# Antibody variants against nicotinic acid phosphoribosyltransferase

The target is nicotinic acid phosphoribosyltransferase from Erysipelotrichaceae.

Target sequence (residues cited without a prefix): MIIISCPIKQDFVIETVEAIDTFQYKYEGKNGINLSFSVNTEDIEDAIKVAKAAIKSTEVGAVLYFQVKAA

Starting antibody Fv (heavy chain H:, light chain L:, each numbered sequentially): VH: EVQLVQSGAEVKKPGASVKVSCKASGYNITFHNEHWVRQAPGQGLEWIGGIIPLLEKPKYRQKFQGRVTMTADTSTSTVYMELSSLRSEDTAVYYCARGKLFSHRGGAVYAFDVWGQGTLVTVSS VL: DVQVTQSPSSLSASVGDRVTITCRSSQSLVDSKGNNLLSWYLHKPGKAPQLLIYEASNRYSGVPDRFSGSGSGTDFTLTISSLQPEDFATYYCMQLYSTPFTFGQGTKVEIK

Predicted complex (target, then binder):
């Protein structure tokens, strides 16, 4: 489980993360600005790296303020 | 269109090394897993290993551990497999393949959906 | 390591025949979500392998309806309902339950 804290463009972030093929990310819900995702790897630090890179690789994500952490 | 294009055939002597390239187009290899599979003459398909290009994190079948190195260059959309200490039984066609997650009933399943054309490596004295 | 064994190793058939190939795994290929982690591939000499079936029964995009997959757990079947001239090839199942990923030994389908 990872948490992505993002105050805006949340639907874009969800769509971007769920489109990743490196690992299977599944959106599980939100609490305020915190978006929760399950992931099919126990290597949570790798899952965080991949999710960060995926968001930052987009035009929108390159200018977003966000944080990705372990749940 | 999604495509994997491999480097050309190689002829090597026992004890040498070979490095095969696999260039991807039509997708971003950074967010996929890439694999290598070979087929020796008269044999079936054998998985060698795979790599997560973004993390440069390979996983090898144990029989190849210590002789195989898989690397990736995401800036050129290319993955590489190097096999060292070649033996005659390493003569095979080597394929690269893309791992793909398919959505299915609220989960995802993995398969090798796109393959390179193959690279013949011949090891002979 | 998980082993998968195909049957038969080869067969001869005519255009229009129904062809059945089986794949048996040394252990269950079902994940915690109930998915069967087995795929089927077609391989012709001089060509790249082609994905036919993923998750035991789902046809890959562009694969003709005559190809179908079935089975679960340890026993899986690929069926070609009416063999066409382009279907003469070697067929492989592959388990993706755990690394190392392993293929069946292949089933060669030849013209009779």
């Amino acid at each position: 489980m990872i948490i992505i804290s993002c105050p805006i463009k949340q639907d874009f972030v969800i769509e971007t993360v769920e489109a990743i093929d490196t690992f299977q990310y599944k959106y599980e819900g939100k609490n305020g600005i915190n978006l929760s995702f399950s992931v099919n790897t126990e290597d949570i630090e790798d899952a965080i790296k991949v999710a960060k890179a995926a968001i930052k690789s987009t035009e929108v994500g390159a200018v977003l303020y966000f944080q990705v952490k372990a749940a | 269109e999604v495509q994997l294009v491999q480097s050309g055939a190689e002829v090597k002597k026992p004890g040498a090394s070979v490095k095969v390239s696999c260039k991807a187009s039509g997708y971003n290899i950074t967010f996929h897993n890439e694999h290598w599979v070979r087929q020796a003459p008269g044999q079936g398909l054998e998985w060698i290993g795979g790599i997560i290009p973004l993390l440069e994190k390979p996983k090898y079948r144990q029989k190849f551990q210590g002789r195989v190195t898989m690397t990736a260059d995401t800036s050129t959309s290319t993955v590489y497999m190097e096999l060292s200490s070649l033996r005659s039984e390493d003569t095979a066609v080597y394929y690269c393949a893309r791992g793909k997650l398919f959505s299915h009933r609220g989960g995802a399943v993995y398969a090798f959906d796109v393959w390179g054309q193959g690279t013949l490596v011949t090891v002979s004295s | 390591d998980v082993q998968v064994t195909q049957s038969p190793s080869s067969l001869s058939a005519s255009v229009g025949d129904r062809v059945t190939i089986t794949c048996r795994s040394s252990q269950s290929l079902v994940d915690s979500k109930g998915n069967n982690l087995l795929s089927w591939y077609l391989h012709k000499p001089g060509k790249a392998p082609q994905l036919l079936i993923y998750e035991a029964s789902n046809r890959y995009s562009g694969v003709p309806d005559r190809f179908s997959g079935s089975g679960s757990g340890t026993d899986f079947t690929l069926t070609i309902s009416s063999l066409q001239p382009e279907d003469f090839a070697t067929y492989y199942c592959m388990q993706l339950y755990s690394t190392p990923f392993t293929f069946g030994q292949g089933t060669k389908v030849e013209i009779k």

All structures and outcomes here are computed predictions, and none has been tested by experiment.

(1) The first mutant combines H:N33D and H:I52V. H:N33 hydrogen-bonds to the backbone of T22 in a target loop, and H:I52 rests against F23. The pair is predicted to be affinity-reducing and is dropped. No reliable pose emerges. An added negative charge near D21 may be unfavorable, though the shorter valine could also contribute.

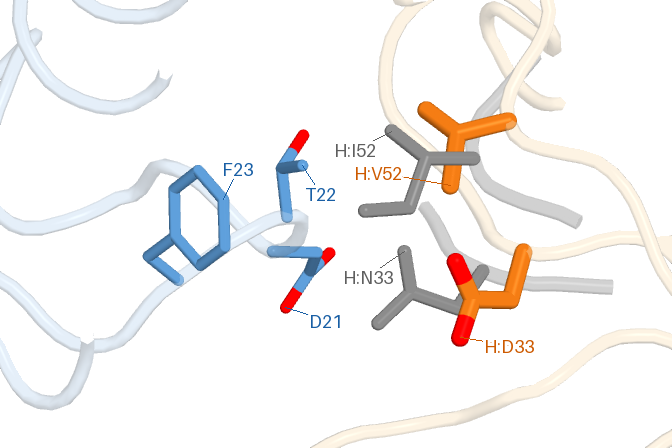
H:N33D and H:I52V near D21, T22 and F23, with old side chains gray, new ones orange and target residues blue. Here and below, any dashes link polar atoms that lie close in one sampled model; some don't hold up in repeat predictions, and the text doesn't count them.

(2) H:T30S and H:F31L alter CDR-H1. H:T30 grazes T22, while H:F31 pairs its backbone with D21 and T22 and lies against the helical residues A53, A54 and S57. Relative to the baseline, still the starting design, the predicted association is essentially unaltered, and neither mutation is kept. Serine still grazes T22. Leucine preserves the backbone pairing but meets the helix only at A54, a loss perhaps offset by new packing of H:N33 and H:I52 against T22.

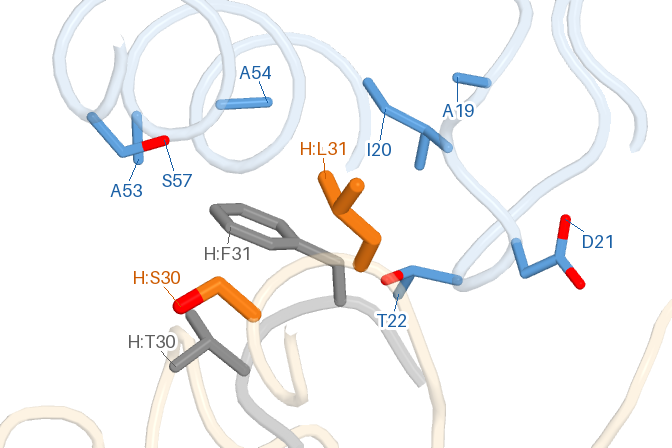
H:T30S and H:F31L with target residues including D21, T22 and A54.

(3) H:F31L alone replaces the ring that touches A53, A54 and S57. The mutant is expected to associate about as readily as the baseline, which stands. Leucine retains the backbone bonds and the A54 contact, and H:N33 and H:I52 again close onto T22. Aromaticity thus appears dispensable here.

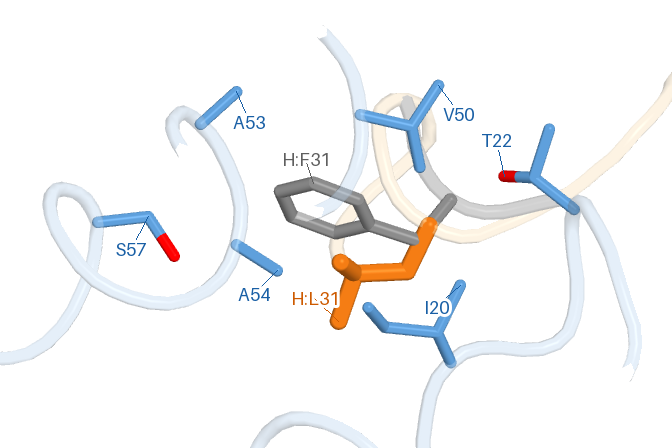
H:F31L among I20, T22, V50, A53, A54 and S57.

(4) H:L101M changes a CDR-H3 residue that makes a backbone hydrogen bond to D21 and contacts D21, F23 and Q24. According to the model, it likely has no appreciable effect on binding, and leucine stays. Methionine keeps everything but the Q24 contact, suggesting that a similarly sized hydrophobic chain can serve.

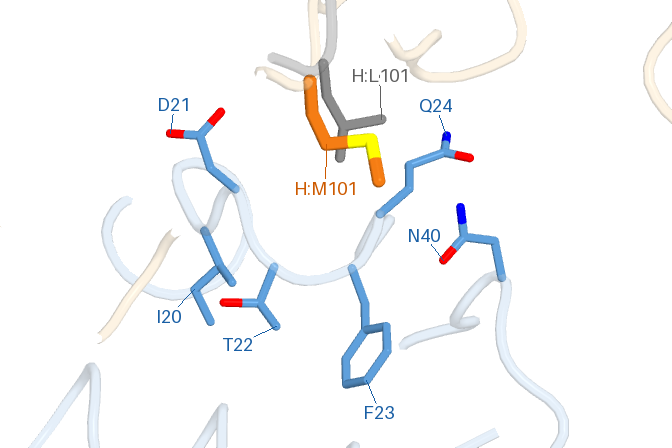
H:L101M beside target residues I20 to Q24 and N40.

(5) H:L101E replaces the same leucine lying across D21, F23 and Q24, and H:G107Y replaces a glycine that brushes Q24. The combination is computed to be affinity-reducing and is set aside. The complex cannot be placed with confidence. Glutamate may repel D21, or tyrosine may crowd the loop, but the effects are not separated.

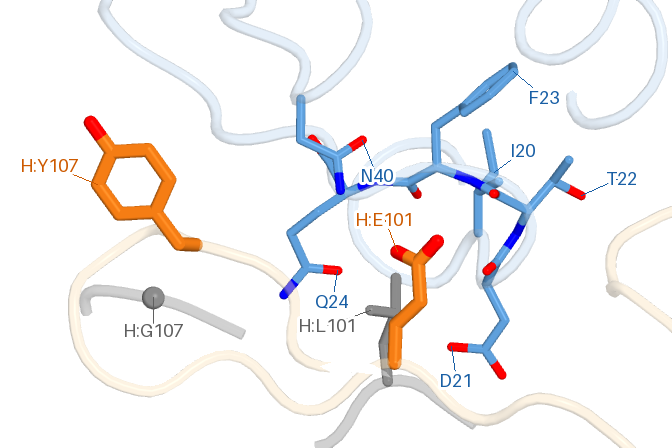
H:L101E and H:G107Y with target residues including D21, F23 and Q24.

(6) H:F31Y adds a hydroxyl to the ring facing A53, A54 and S57, and H:G107A adds a methyl group near Q24. Relative to the baseline, the pair weakens the predicted association and is not retained. The pose is uncertain. Burying a hydroxyl and restricting a flexible glycine are both plausible costs.

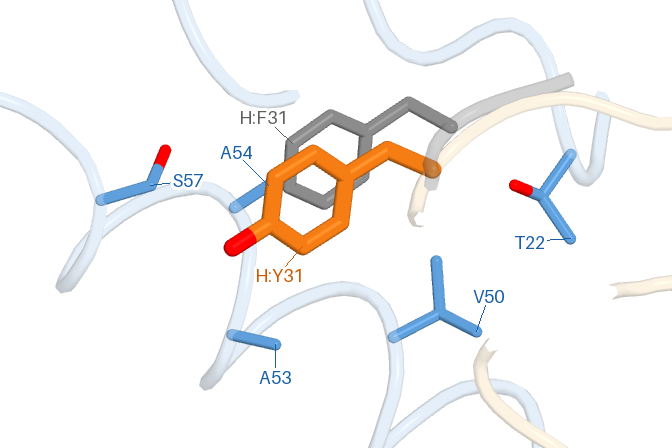
H:F31Y near T22, V50, A53, A54 and S57.

(7) H:T30N places an amide where threonine only skims T22. This mutant is predicted to associate more readily and becomes the baseline. H:N30 gains a backbone hydrogen bond to T22, and H:I52 now touches T22 too. Removing the β-branch may let CDR-H1 settle closer to the target loop.

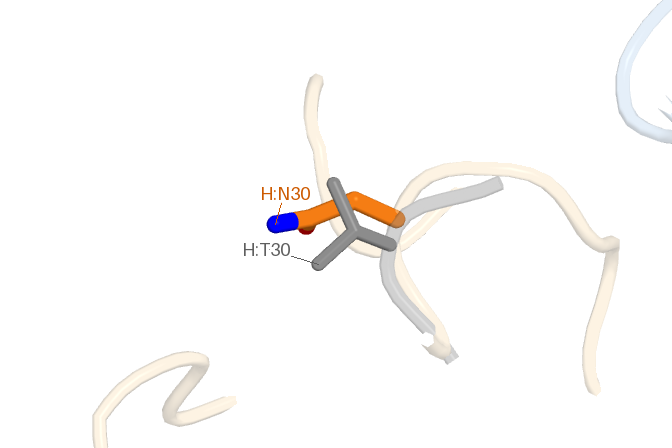
H:T30N, with no target residue close enough to be drawn.

(8) H:F31H substitutes imidazole for the phenyl ring against A53, A54 and S57. The model indicates that it likely diminishes binding greatly, so phenylalanine remains. No dependable pose is found. Since leucine is tolerated, the likely problem is the cost of desolvating a polar ring in a largely nonpolar site.

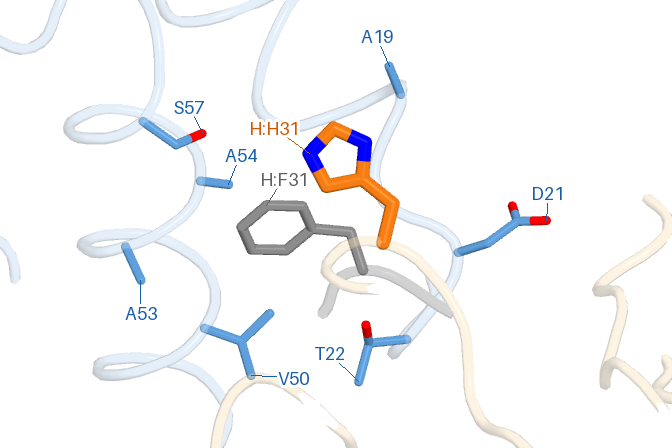
H:F31H with target residues including A19, V50, A53 and A54.

(9) H:I52Y enlarges the CDR-H2 residue resting on T22 and F23, while H:G107N adds a side chain at the fringe of Q24. The prediction is strongly affinity-reducing, and both are discarded. Without a trustworthy pose, crowding at either position is only a conjecture.

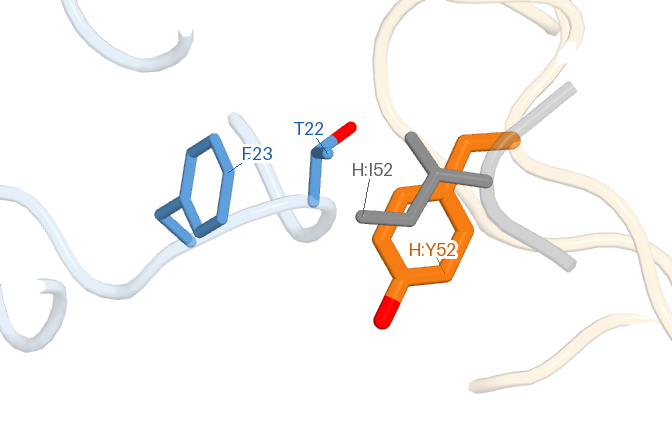
H:I52Y beside T22 and F23.

(10) H:F31I puts a β-branched chain in place of the ring contacting A53, A54 and S57. It weakens the modelled association relative to the baseline and is dropped. Isoleucine keeps the backbone bonds and touches I20 and A54. H:N28 gains a hydrogen bond to S57 and H:N33 packs against T22, but H:N30 loses its bond to T22. The contrast with leucine suggests that shape matters as well as hydrophobicity.

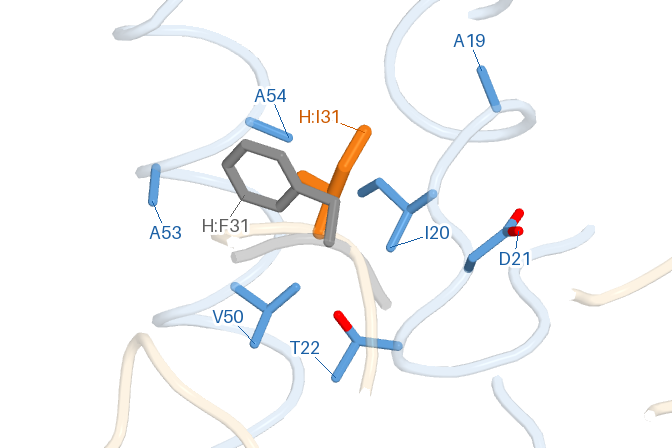
H:F31I with target residues including I20, D21, T22 and A54.

(11) H:N33D, now alone, converts the amide bonded to the T22 backbone into a carboxylate. The mutant is expected to associate far less readily than the baseline and is not kept. It yields no credible pose. Aspartate is almost the same size as asparagine, so the likely cause is charge, placed near D21 and the loop's carbonyl oxygens.

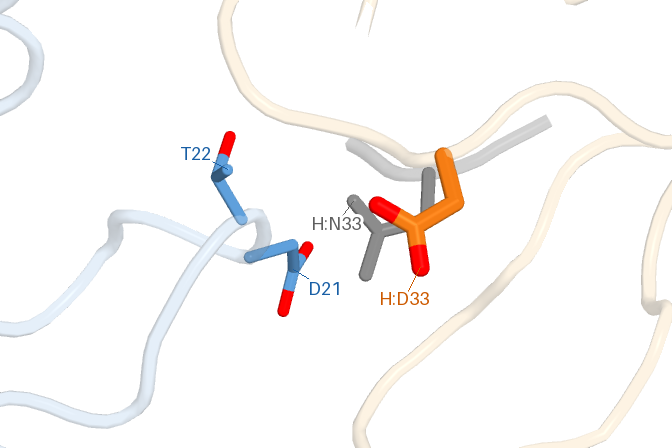
H:N33D beside D21 and T22.

(12) H:N33T replaces that same partner of the T22 backbone, and H:L54N replaces a leucine against V50 and A53. By the model's account the pair likely enhances binding, and both join H:T30N in the baseline. H:T33 packs against T22 without the former hydrogen bond, and H:N54 keeps both helix contacts. H:N28 now bonds to S57, H:N30 trades its T22 bond for contact with S57, and H:F31 leaves A53 and S57 while reaching T16. This reseating of CDR-H1 may explain the gain, but neither mutation can be credited alone.

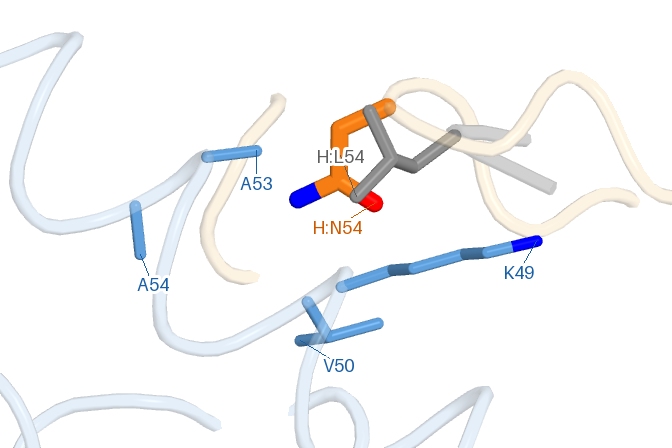
H:L54N near K49, V50, A53 and A54.

(13) H:S103R puts a long cation in place of a CDR-H3 serine that hydrogen-bonds to Q24. The mutation is predicted to be roughly affinity-neutral, and serine stays. Arginine instead bonds to the backbones of E18 and I20 and forms a salt bridge with D21. These gains may merely repay the lost bond and the cost of immobilizing a flexible chain.

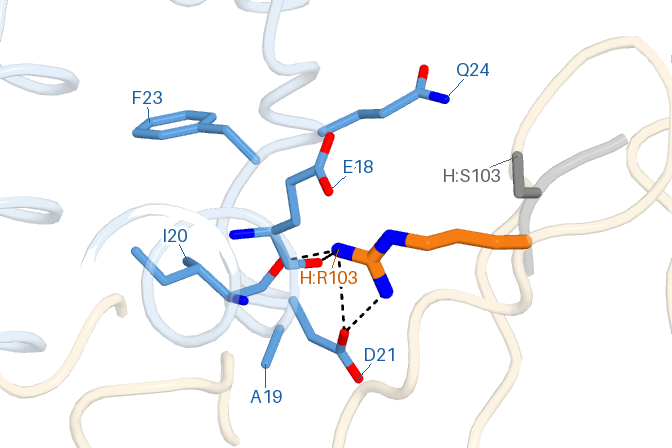
H:S103R with target residues including E18, I20, D21 and Q24.

(14) H:K57R exchanges the cation in a salt bridge with D46. Relative to the baseline, it weakens the computed association, so lysine is retained. The bridge survives, but arginine lies close to K49, and repulsion between their positive charges probably accounts for the loss.

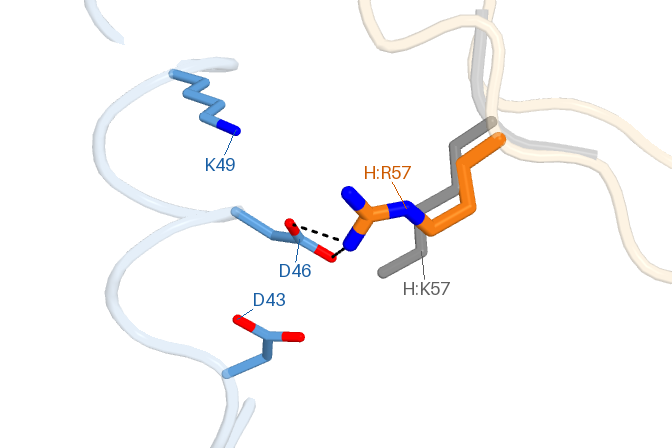
H:K57R near D43, D46 and K49.

(15) H:S103G removes the serine side chain bonded to Q24. The mutant is predicted to associate much less readily than the baseline and is discarded. Glycine makes only glancing contact with A19, I20 and D21, while H:G107 loses its bond to Q24 and H:A108 its packing there. Because arginine is tolerated without serine's bond, the likely cause is a loosened CDR-H3 conformation.

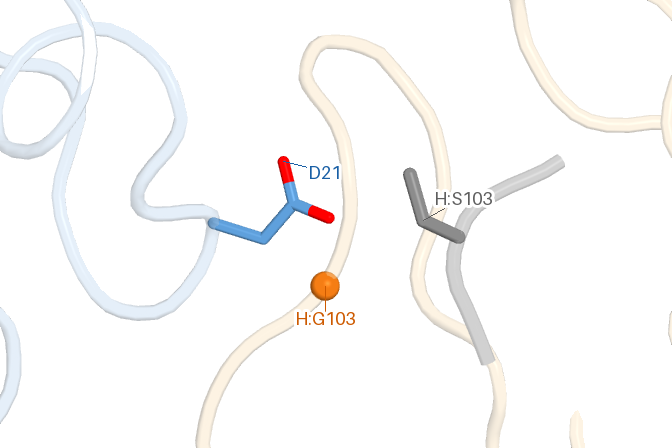
H:S103G near D21, with the old binder laid onto the new pose.

(16) H:G107T adds a branched side chain to a residue whose backbone now hydrogen-bonds to Q24. The model suggests that it likely diminishes binding, and glycine remains. The bond persists, so the contacts do not explain the result. The loop may favor backbone angles that glycine adopts more easily.

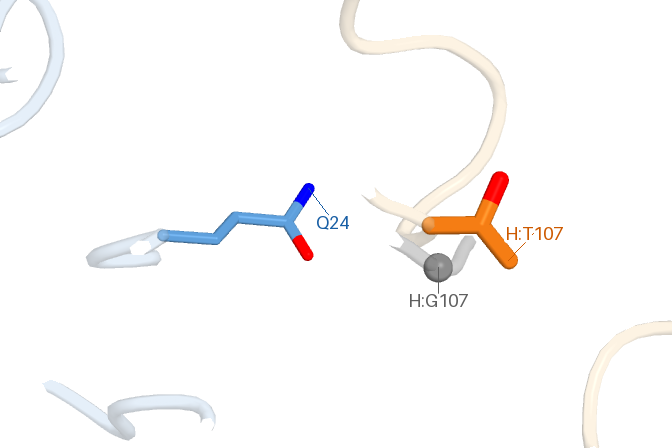
H:G107T beside Q24.

(17) H:G99L adds a hydrophobic chain at the base of CDR-H3, where glycine scarcely reaches D21. It is predicted to be affinity-enhancing and enters the baseline. Leucine also hardly touches D21, but H:H32 gains a backbone hydrogen bond to T22 and H:A108 gains one to Q24, while H:N54 loses contact with V50. The benefit appears indirect, perhaps through support of the binding loops.

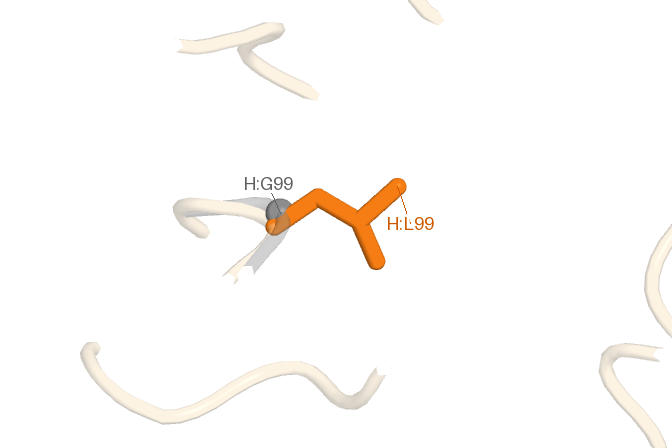
H:G99L, with no target residue close enough to be drawn.

The best design overall carries H:T30N, H:N33T, H:L54N and H:G99L. It is predicted to bind far better than the starting design, and its interface is modelled with confidence.

Final sequence: VH: EVQLVQSGAEVKKPGASVKVSCKASGYNINFHTEHWVRQAPGQGLEWIGGIIPNLEKPKYRQKFQGRVTMTADTSTSTVYMELSSLRSEDTAVYYCARLKLFSHRGGAVYAFDVWGQGTLVTVSS VL: DVQVTQSPSSLSASVGDRVTITCRSSQSLVDSKGNNLLSWYLHKPGKAPQLLIYEASNRYSGVPDRFSGSGSGTDFTLTISSLQPEDFATYYCMQLYSTPFTFGQGTKVEIK

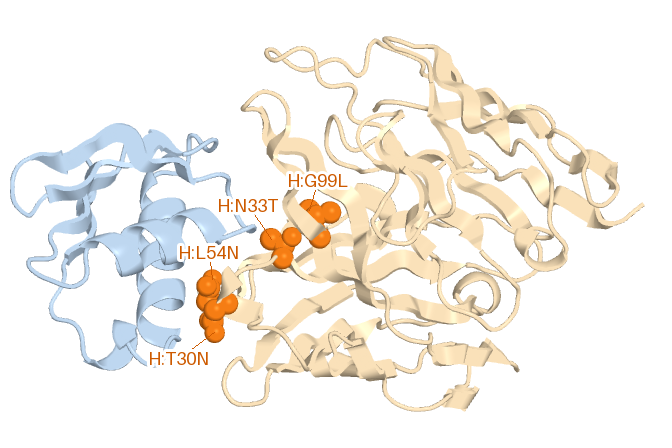
The final complex, with the target pale blue, the binder pale orange and side chains that differ from the start as orange spheres.

The predictions favor a heavy chain that grips the target loop from D21 to Q24, largely through backbone hydrogen bonds at H:F31, H:H32, H:L101, H:G107 and H:A108. H:K100 adds a salt bridge to D21, H:Y110 bonds to its backbone, and H:G106 reaches K26. Along the neighboring helix, H:L55 covers D46, K49 and V50, H:K57 pairs with D46, and H:N28 and H:N30 meet S57.

The favored side chains are nonpolar at H:31 (phenylalanine or leucine) and H:101 (leucine or methionine), with serine or arginine at H:103, lysine at H:57 and glycine at H:107. Asparagine at H:30 and leucine at H:99 seem to help by positioning the loops, while H:T33 and H:N54 are supported only as a pair. Isoleucine remains at H:52, although no mutant tests it alone.

The predictions disfavor aspartate at H:33 near acidic D21, arginine at H:57 near basic K49, histidine or isoleucine at H:31, glycine at H:103 and threonine at H:107. Other replacements at H:107, tyrosine at H:31 and glutamate at H:101 warrant caution, but each appears only alongside a second mutation.